Fitting a nanobody to a CopY family transcriptional regulator

The site on this CopY family transcriptional regulator poses a problem of mixed chemistry. Strands bearing charged side chains lie beside short loops and a partly nonpolar helical surface, so a binder must cover greasy patches while finding partners for the polar groups it shields from water. Here a nanobody is altered by one substitution at a time, each variant being compared with the best design so far. All structures and effects come from computer prediction, not measurement.

The target sequence: MNRIAVQKKGKVLGDLEETIMNALWKLGTGTVRDVLAIVERTRDAAYTTVMTVMSRMTEKGYLCRKELGNGSFEYKPCHSREEFYAKTSRMLFSQLIRSAGPVAVAQFVDALEEIDPKQLAILKERLKRKK

The starting nanobody: QVQLQESGGGLVQAGGSLRLSCTYSGQIYENYGIGWFRQAPGKERETVATINWGDGSTQYADAVKGRFTISRDNAKDTVYLEMNSLKPEDTAVYYCASFYIFRGQRDILNWGQGTQVTVSS

The two are predicted to dock like this:
């Protein structure tokens, strides 16, 4: 497996972003204050820092938000945890395939065959059923 | 989950005008948008016009700039596409869709069922 592809697949969120996502996956919905209360359990964080990061995460499509009518926002994850990682993994693989083409695919297949031939067999069977 | 229903399609003469309506229900977040898309027979579905929910900004395909206008009426939960100076090449099924941007790419959340627009010579 290409080390660059594995590394990028495994690190989609920065440390604070990951803390925020985990907080909101647990809360369901929350304001910046709600998230800050959770973040402060494990690190020093300013309100404005958390607010800025959550706004940027909304621009990235990680968070969805609505105005509450008092000038503040209620945030939620746009996706479940499972959906988020499935979607980001697919995008990273597609990006690698576009840039490196058949070489990346060949290296992935070779690596999988060396490490876990049972998983390669499962993948082959899945590809036969996918039409 | 946003539900969408189109109306207003039909037959119109070239040079004419038509207004499409998209009635929506459900939660629309600030990072969402609603747009009009179209698909002519044998062609891929293409963007016509979009409106972003948070800042109200609009975008148009080059082929429709100056002729089509997208707008919203929050009191009626409706997004409109006003189509003027219609041409035969505007003939297509027009779809309303809700969407958002994920890591720089438009991702469609839901589609309407579509409404036929036919522009005759």
């Amino acid at each position: 497996m290409n080390r660059i592809a594995v590394q990028k697949k495994g690190k989609v969120l920065g440390d604070l972003e990951e803390t925020i996502m985990n907080a909101l996956w647990k809360l369901g919905t929350g304001t910046v204050r709600d998230v800050l209360a959770i973040v402060e359990r494990t690190r020093d964080a300013a309100y404005t820092t958390v607010m800025t990061v959550m706004s940027r995460m909304t621009e990235k499509g990680y968070l969805c938000r609505k105005e509450l009518g008092n000038g503040s926002f209620e945030y939620k994850p746009c996706h479940s945890r499972e959906e988020f990682y499935a979607k980001t993994s697919r995008m990273l693989f597609s990006q690698l395939i576009r840039s490196a083409g058949p070489v990346a695919v060949a290296q992935f297949v070779d690596a999988l065959e060396e490490i876990d031939p049972k998983q390669l067999a499962i993948l082959k069977e899945r590809l036969k059923r996918k039409k | 989950q946003v539900q969408l229903q189109e109306s207003g399609g039909g037959l119109v003469q070239a040079g004419g005008s038509l207004r499409l309506s998209c009635t929506y229900s459900g939660q629309i977040y600030e990072n969402y948008g609603i747009g009009w898309f179209r698909q002519a027979p044998g062609k891929e579905r293409e963007t016509v016009a979009t409106i972003n929910w948070g800042d109200g900004s609009t975008q148009y395909a080059d082929a429709v700039k100056g002729r089509f206008t997208i707008s919203r009426d929050n009191a009626k939960d409706t997004v409109y596409l006003e189509m003027n100076s219609l041409k035969p090449e505007d003939t297509a099924v027009y779809y309303c869709a809700s969407f958002y941007i994920f890591r720089g790419q438009r991702d469609i959340l839901n589609w309407g069922q579509g409404t036929q627009v036919t522009v005759s010579s």

Residues are numbered sequentially along each chain, not by an antibody convention. The nanobody begins with two loops on the target. In CDR1, Tyr29, Glu30, Asn31 and Tyr32 lie mainly along the target strand around Cys64 and Arg65. In CDR3, Tyr100, Phe102, Arg103, Gln105 and Asp107 meet the target's loops at Gly61 and His79 and the helix carrying Lys87 and Met91.

The substitution p.Tyr32His, in CDR1, is predicted to be harmful. Histidine rests against the target's Cys64 as tyrosine does, and the binder even gains a hydrogen bond from Asn31 to the backbone of target Thr58 and packing between Tyr100 and target His79. These contacts do not explain the decline.

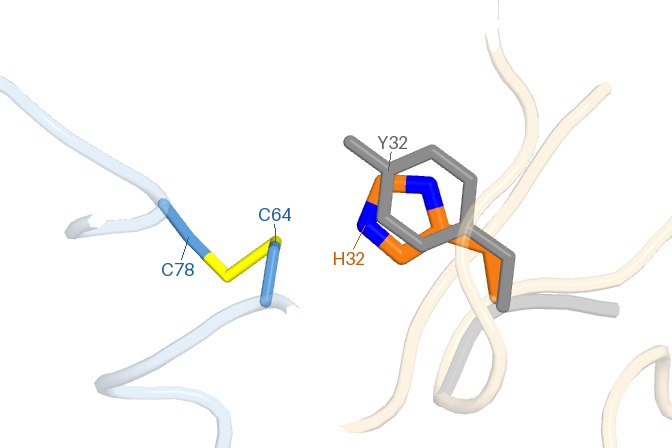
The p.Tyr32His substitution with the old side chain in gray, the new one in orange, and target residues Cys64 and Cys78 in blue. The close-ups each come from a single predicted structure, whose polar contacts are dashed; the text counts only contacts that most of the models share.

In CDR3, p.Phe102Asp ranks far worse. The phenylalanine touches the target's Gly61, Tyr62, His79, Phe84, Lys87, Thr88 and Met91, whereas the aspartate variant cannot be placed reliably on the target. A small carboxylate probably neither fills this largely nonpolar space nor tolerates losing its water there.

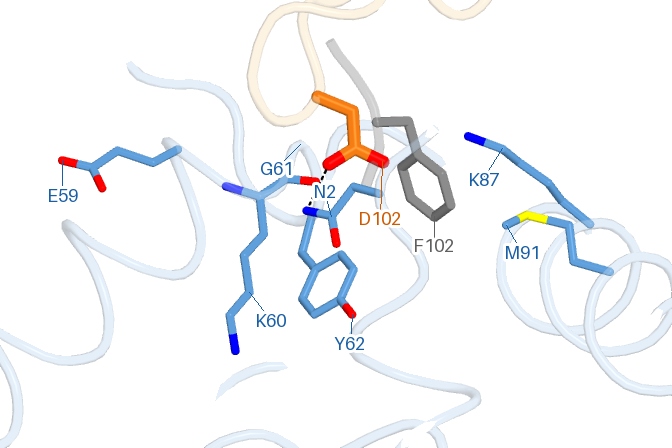
The p.Phe102Asp substitution with target residues including Lys60, Gly61, Tyr62, Lys87 and Met91.

The variant p.Tyr32Asp is computed to be strongly unfavorable. The original ring lies against target Cys64, but with aspartate the model finds no dependable arrangement of the two proteins. In this design, a short charged group seems a poor replacement for the ring.

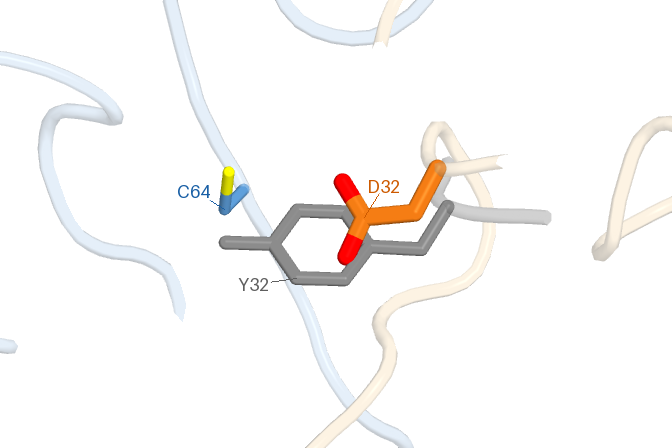
The p.Tyr32Asp substitution beside target Cys64.

Reversing a CDR3 charge with p.Arg103Asp gives a variant that is inferior by the score. Both residues form a backbone hydrogen bond with target Lys60, hydrogen bond to Tyr62, and lie against Tyr62 and Met91. Since these contacts persist, the cost may come from holding a negative charge against an aromatic ring and a methionine.

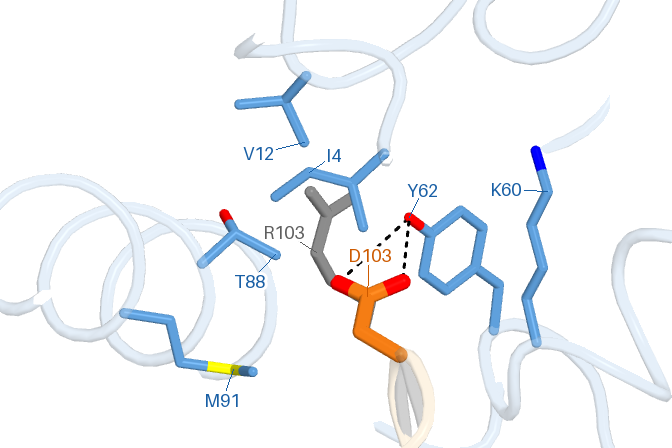
The p.Arg103Asp substitution with target residues including Lys60, Tyr62, Thr88 and Met91.

At the same position, p.Arg103Asn is predicted to be helpful. Asparagine preserves the same contacts with the target's Lys60, Tyr62 and Met91. It is nearly the shape of aspartate, which suggests that neutrality makes the difference: an amide can hydrogen bond without the expense of partly burying a charge of either sign. Asn103 is carried forward.

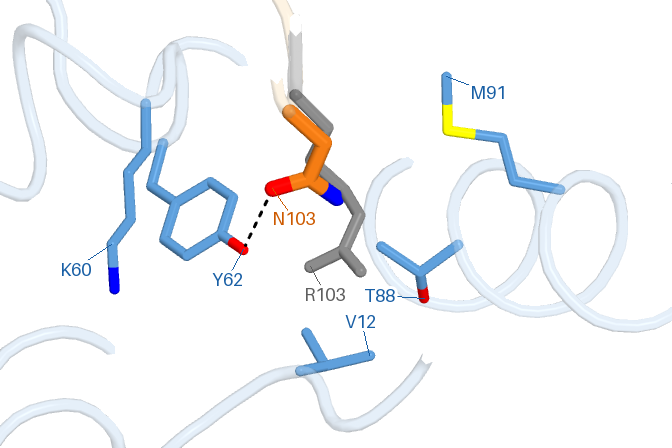
The p.Arg103Asn substitution with target residues including Lys60, Tyr62, Thr88 and Met91.

Shortening a CDR1 acid by one carbon, p.Glu30Asp, ranks better. Glutamate forms a backbone hydrogen bond and a salt bridge with target Arg65 and touches Phe73, but it also approaches the negative charge of target Glu67. Aspartate keeps both bonds, packs against Arg65 instead of Phe73, and no longer comes close to Glu67. Relief of that repulsion is a plausible reason for the gain, and Asp30 joins the best design so far.

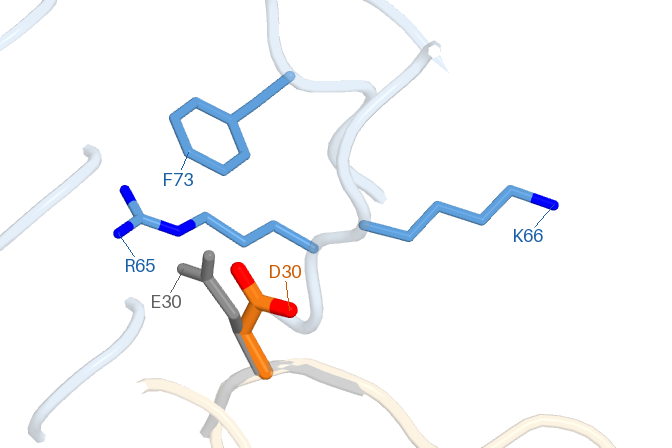
The p.Glu30Asp substitution with target Arg65, Lys66 and Phe73.

On this background, p.Tyr32Glu is predicted to be very harmful. Tyrosine's contact with target Cys64 gives way to a complex too uncertain to interpret. The longer acid fares no better here than aspartate did earlier.

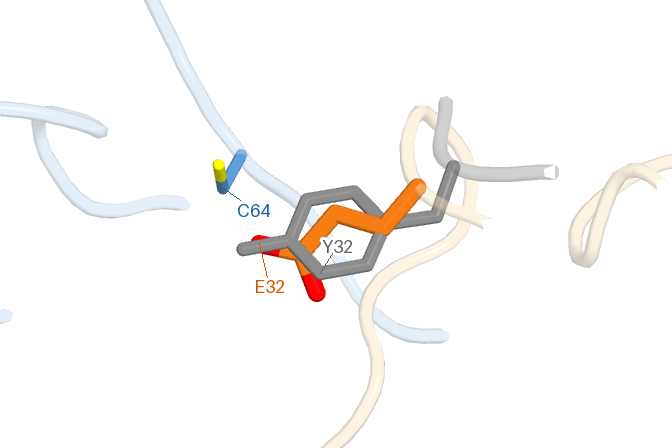
The p.Tyr32Glu substitution next to target Cys64.

Nearby in CDR1, p.Tyr29Asp is far inferior by the score. Tyrosine spreads across the target's Cys64, Arg65 and Lys76, while aspartate leaves the nanobody without a trustworthy placement. An acid might seem suited to two basic neighbors, but their side chains have long hydrocarbon stems, and these probably offer more to a broad ring.

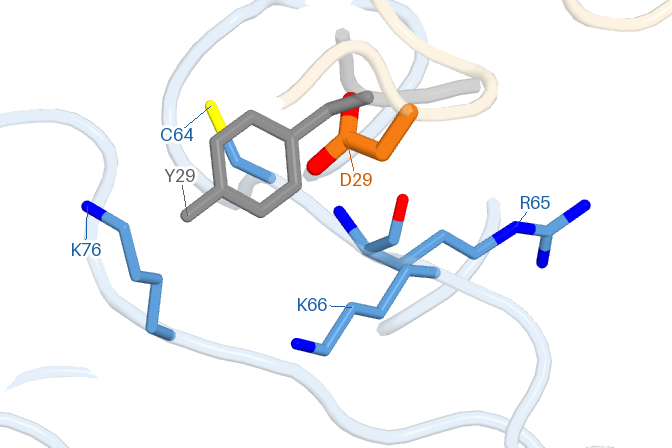
The p.Tyr29Asp variant laid onto the earlier design's pose, with target Cys64, Arg65, Lys66 and Lys76.

The amide at that position, p.Tyr29Asn, is computed to be highly unfavorable. Asparagine makes no lasting contact with the target, and the nanobody shifts. Its Asp30 leaves target Arg65 for a salt bridge with Lys76, its Asn31 meets target Cys78, and its Asp55 pairs with Arg65. These new contacts fail to compensate, which points to the missing ring, more than the charge, as the trouble at position 29.

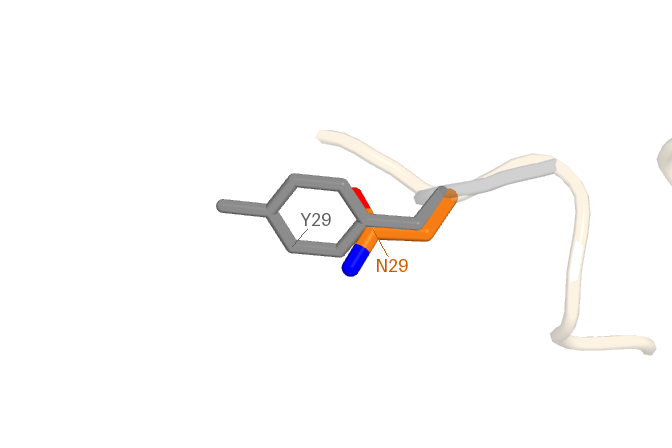
The p.Tyr29Asn substitution, with the old binder laid onto the new pose and no target residue near enough to draw.

With p.Tyr32Arg, the design ranks much worse. The tyrosine packs against target Cys64, and the arginine variant has no credible modelled complex. Charges of both signs have now fared badly here, so the sign alone is unlikely to be the cause.

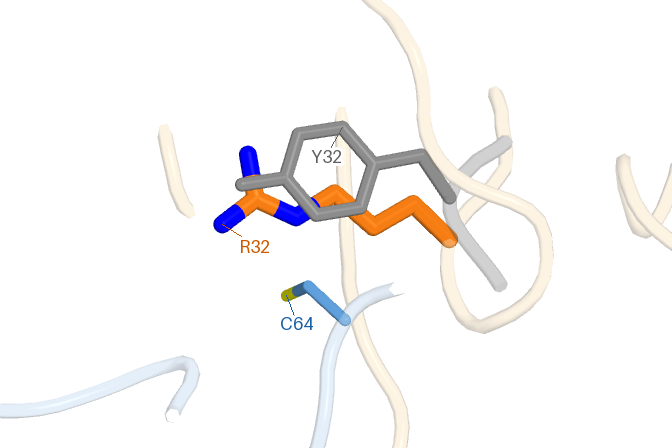
The p.Tyr32Arg substitution beside target Cys64.

Toward the start of CDR1, p.Gln27Tyr is predicted to be harmful. Glutamine only grazes target Lys66, whereas tyrosine packs against it. However, the binder loses the backbone hydrogen bonds from Asp30 to target Arg65 and from Ile101 to target Gly61, along with Asn31's packing on target Cys64. The ring appears to buy one peripheral contact by unsettling both loops.

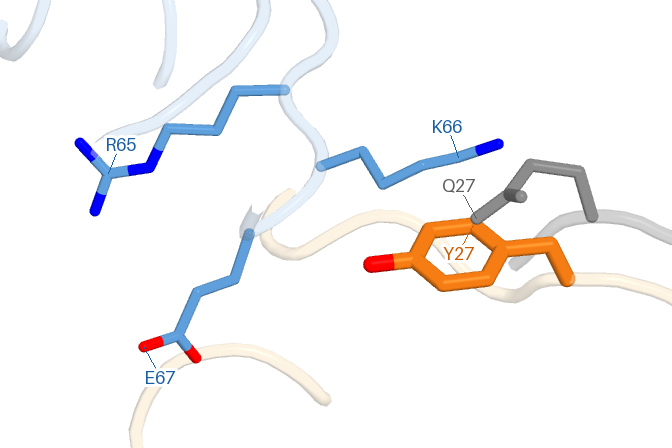
The p.Gln27Tyr substitution with target Arg65, Lys66 and Glu67.

The substitution p.Tyr29Lys is markedly inferior by the score. Lysine holds none of tyrosine's contacts with the target's Cys64, Arg65 and Lys76, and the nanobody moves. Its Asp30 abandons Arg65 for Cys64 and Lys76, and its Asn31 reaches target Cys78. An acid, an amide and a base have all done poorly here, suggesting that the ring holds CDR1 in register with the strand.

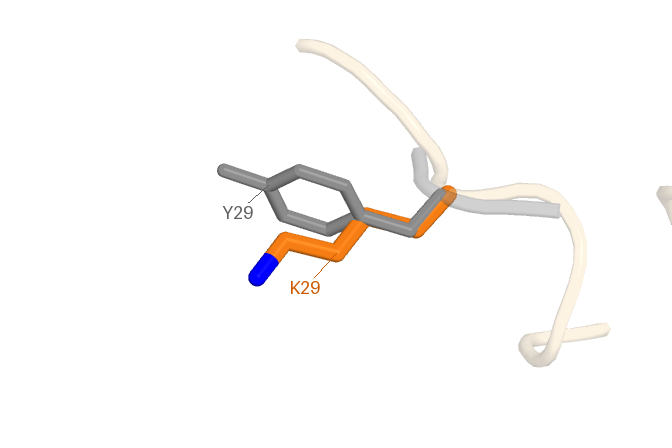
The p.Tyr29Lys substitution, with the old binder laid onto the new pose and no target residue within drawing range.

Back in CDR3, p.Asp107Ser is computed to be strongly unfavorable. Aspartate forms a salt bridge with Lys87 on the target helix, while serine, shorter and uncharged, keeps no consistent contact. The ion pair likely secures this side of the loop.

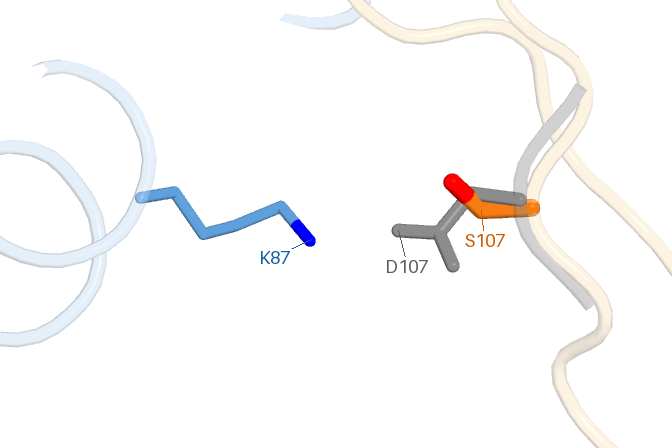
The p.Asp107Ser substitution with target Lys87.

The CDR3 variant p.Tyr100Val is superior by the score. Tyrosine packs against target Gly61 and His79 and hydrogen bonds to the latter, whereas valine only brushes Gly61, Cys64, Cys78 and His79. Meanwhile the binder's Gln27 gains a hydrogen bond and packing with target Lys66, and Asp30 also packs on Lys66, though it loses its salt bridge with Arg65. The smaller side chain may let the whole nanobody settle more comfortably. Val100 is kept in the best design so far.

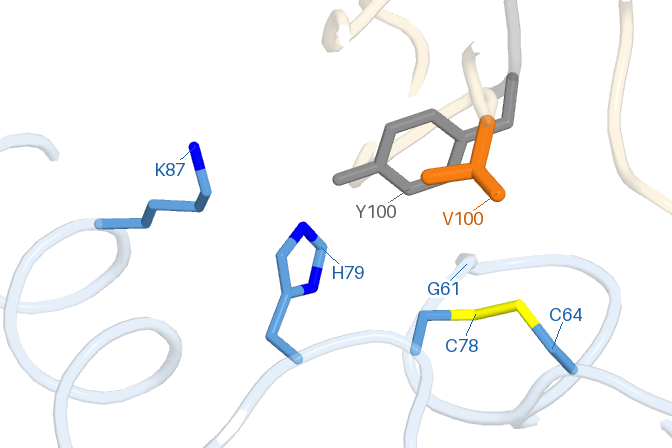
The p.Tyr100Val substitution with target Gly61, Cys64, Cys78, His79 and Lys87.

Repeated with Val100 in place, p.Tyr32Glu is predicted to be harmless, ranking about level with the best design so far. Glutamate now packs against target Cys64 as tyrosine does. The binder also gains a hydrogen bond from Tyr29 to target Glu74, and contacts from Val100 to target Cys78 and from Leu109 to target His79. Only position 100 distinguishes this variant from the earlier one with glutamate, so the need for Tyr32 depends on context, perhaps because a better seated nanobody relies on it less. With no clear gain, the tyrosine stays.

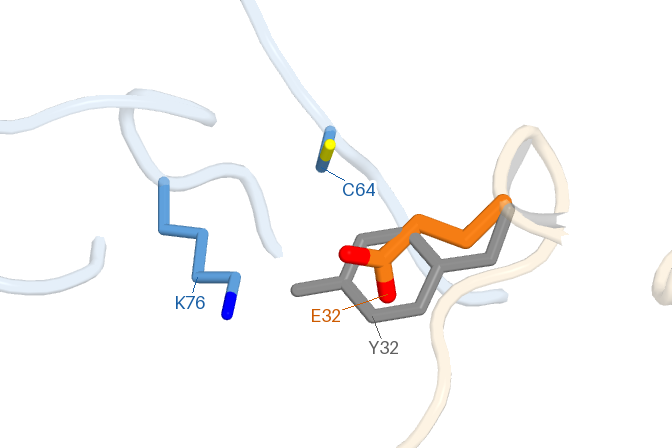
The p.Tyr32Glu substitution with target Cys64 and Lys76.

Next, p.Val100Phe ranks far worse. Phenylalanine presses on the target's Gly61, Cys78 and His79, which valine touches only lightly. The salt bridge from Asp30 to target Arg65 returns, but Gln27 and Asp30 lose their hold on target Lys66. This reversal supports the idea that bulk here hinders the fit of CDR1. Phenylalanine also lacks the hydroxyl with which tyrosine may have offset part of that cost.

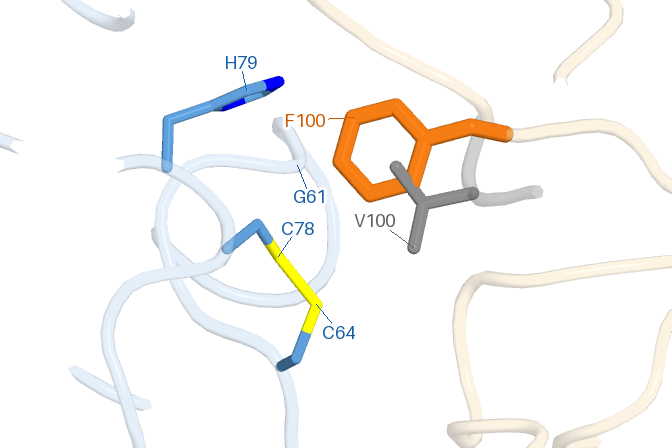
The p.Val100Phe substitution with target Gly61, Cys64, Cys78 and His79.

One residue along CDR3, p.Ile101His is computed to be neutral. Isoleucine and histidine make the same backbone hydrogen bond with target Gly61. A contact made through the main chain presumably asks little of the side chain, and Ile101 is retained.

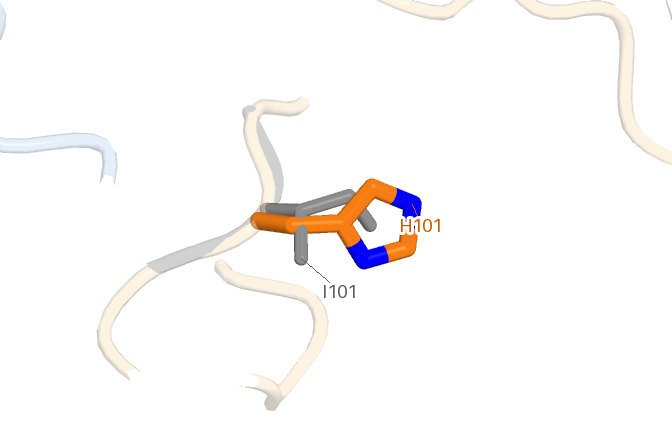
The p.Ile101His substitution, with no target residue close enough to be shown.

The variant p.Asp107Pro is predicted to be severely harmful. In the best design so far, aspartate hydrogen bonds to target His79 and both packs and pairs with Lys87. With proline, the predicted complex becomes unreliable. Proline may distort the loop, but serine also fared badly, so loss of the carboxylate is the simplest shared explanation.

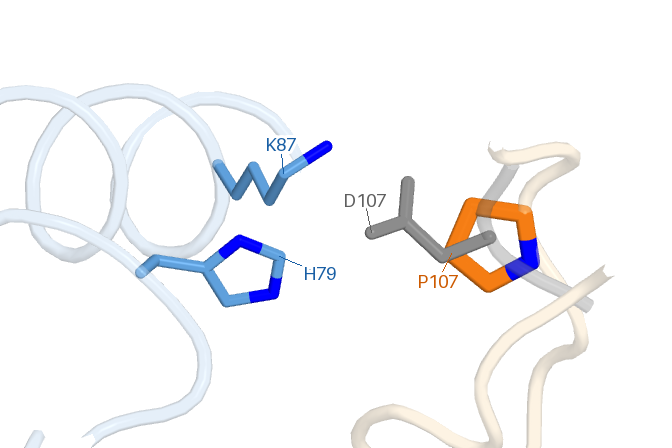
The p.Asp107Pro substitution with target His79 and Lys87.

The best design overall combines p.Glu30Asp, p.Tyr100Val and p.Arg103Asn. It ranks far better than the starting nanobody, and its interface is predicted with confidence.

Its sequence: QVQLQESGGGLVQAGGSLRLSCTYSGQIYDNYGIGWFRQAPGKERETVATINWGDGSTQYADAVKGRFTISRDNAKDTVYLEMNSLKPEDTAVYYCASFVIFNGQRDILNWGQGTQVTVSS

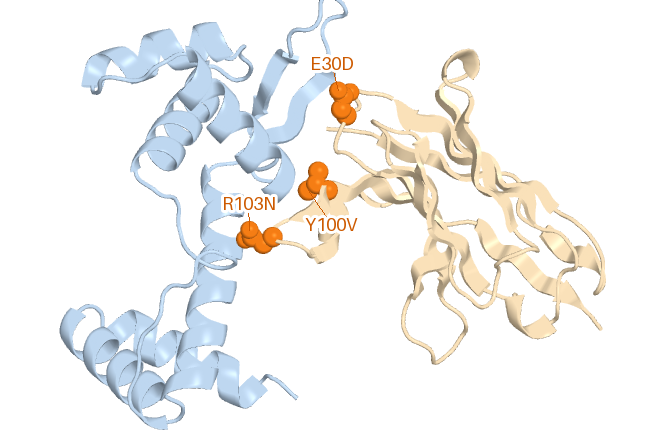
The whole final complex, with the target in pale blue, the nanobody in pale orange, and side chains that differ from the start as orange spheres.

For this target, the predictions favor two aromatic anchors and one acidic anchor on the binder. Tyr29 covers the target's Cys64, Arg65, Lys66 and Lys76, Phe102 fills the space bordered by Tyr62, His79 and Phe84, and Asp107 pairs with Lys87. Every replacement tried at these positions is computed to be very costly. Backbone hydrogen bonds from binder positions 30, 101 and 103 to target Arg65, Gly61 and Lys60 complete the frame, together with bonds from Asn31 to the target's main chain.

Around the anchors, the predictions favor compact side chains: a short acid at 30, a small nonpolar residue at 100 and a neutral amide at 103. Tyrosine is the safest choice at 32, although glutamate is tolerated alongside Val100, and position 101 accepts histidine as readily as isoleucine. The changes to avoid are added bulk at 27 or 100, charge at 102 or 103, and loss of the ring at 29 or the carboxylate at 107.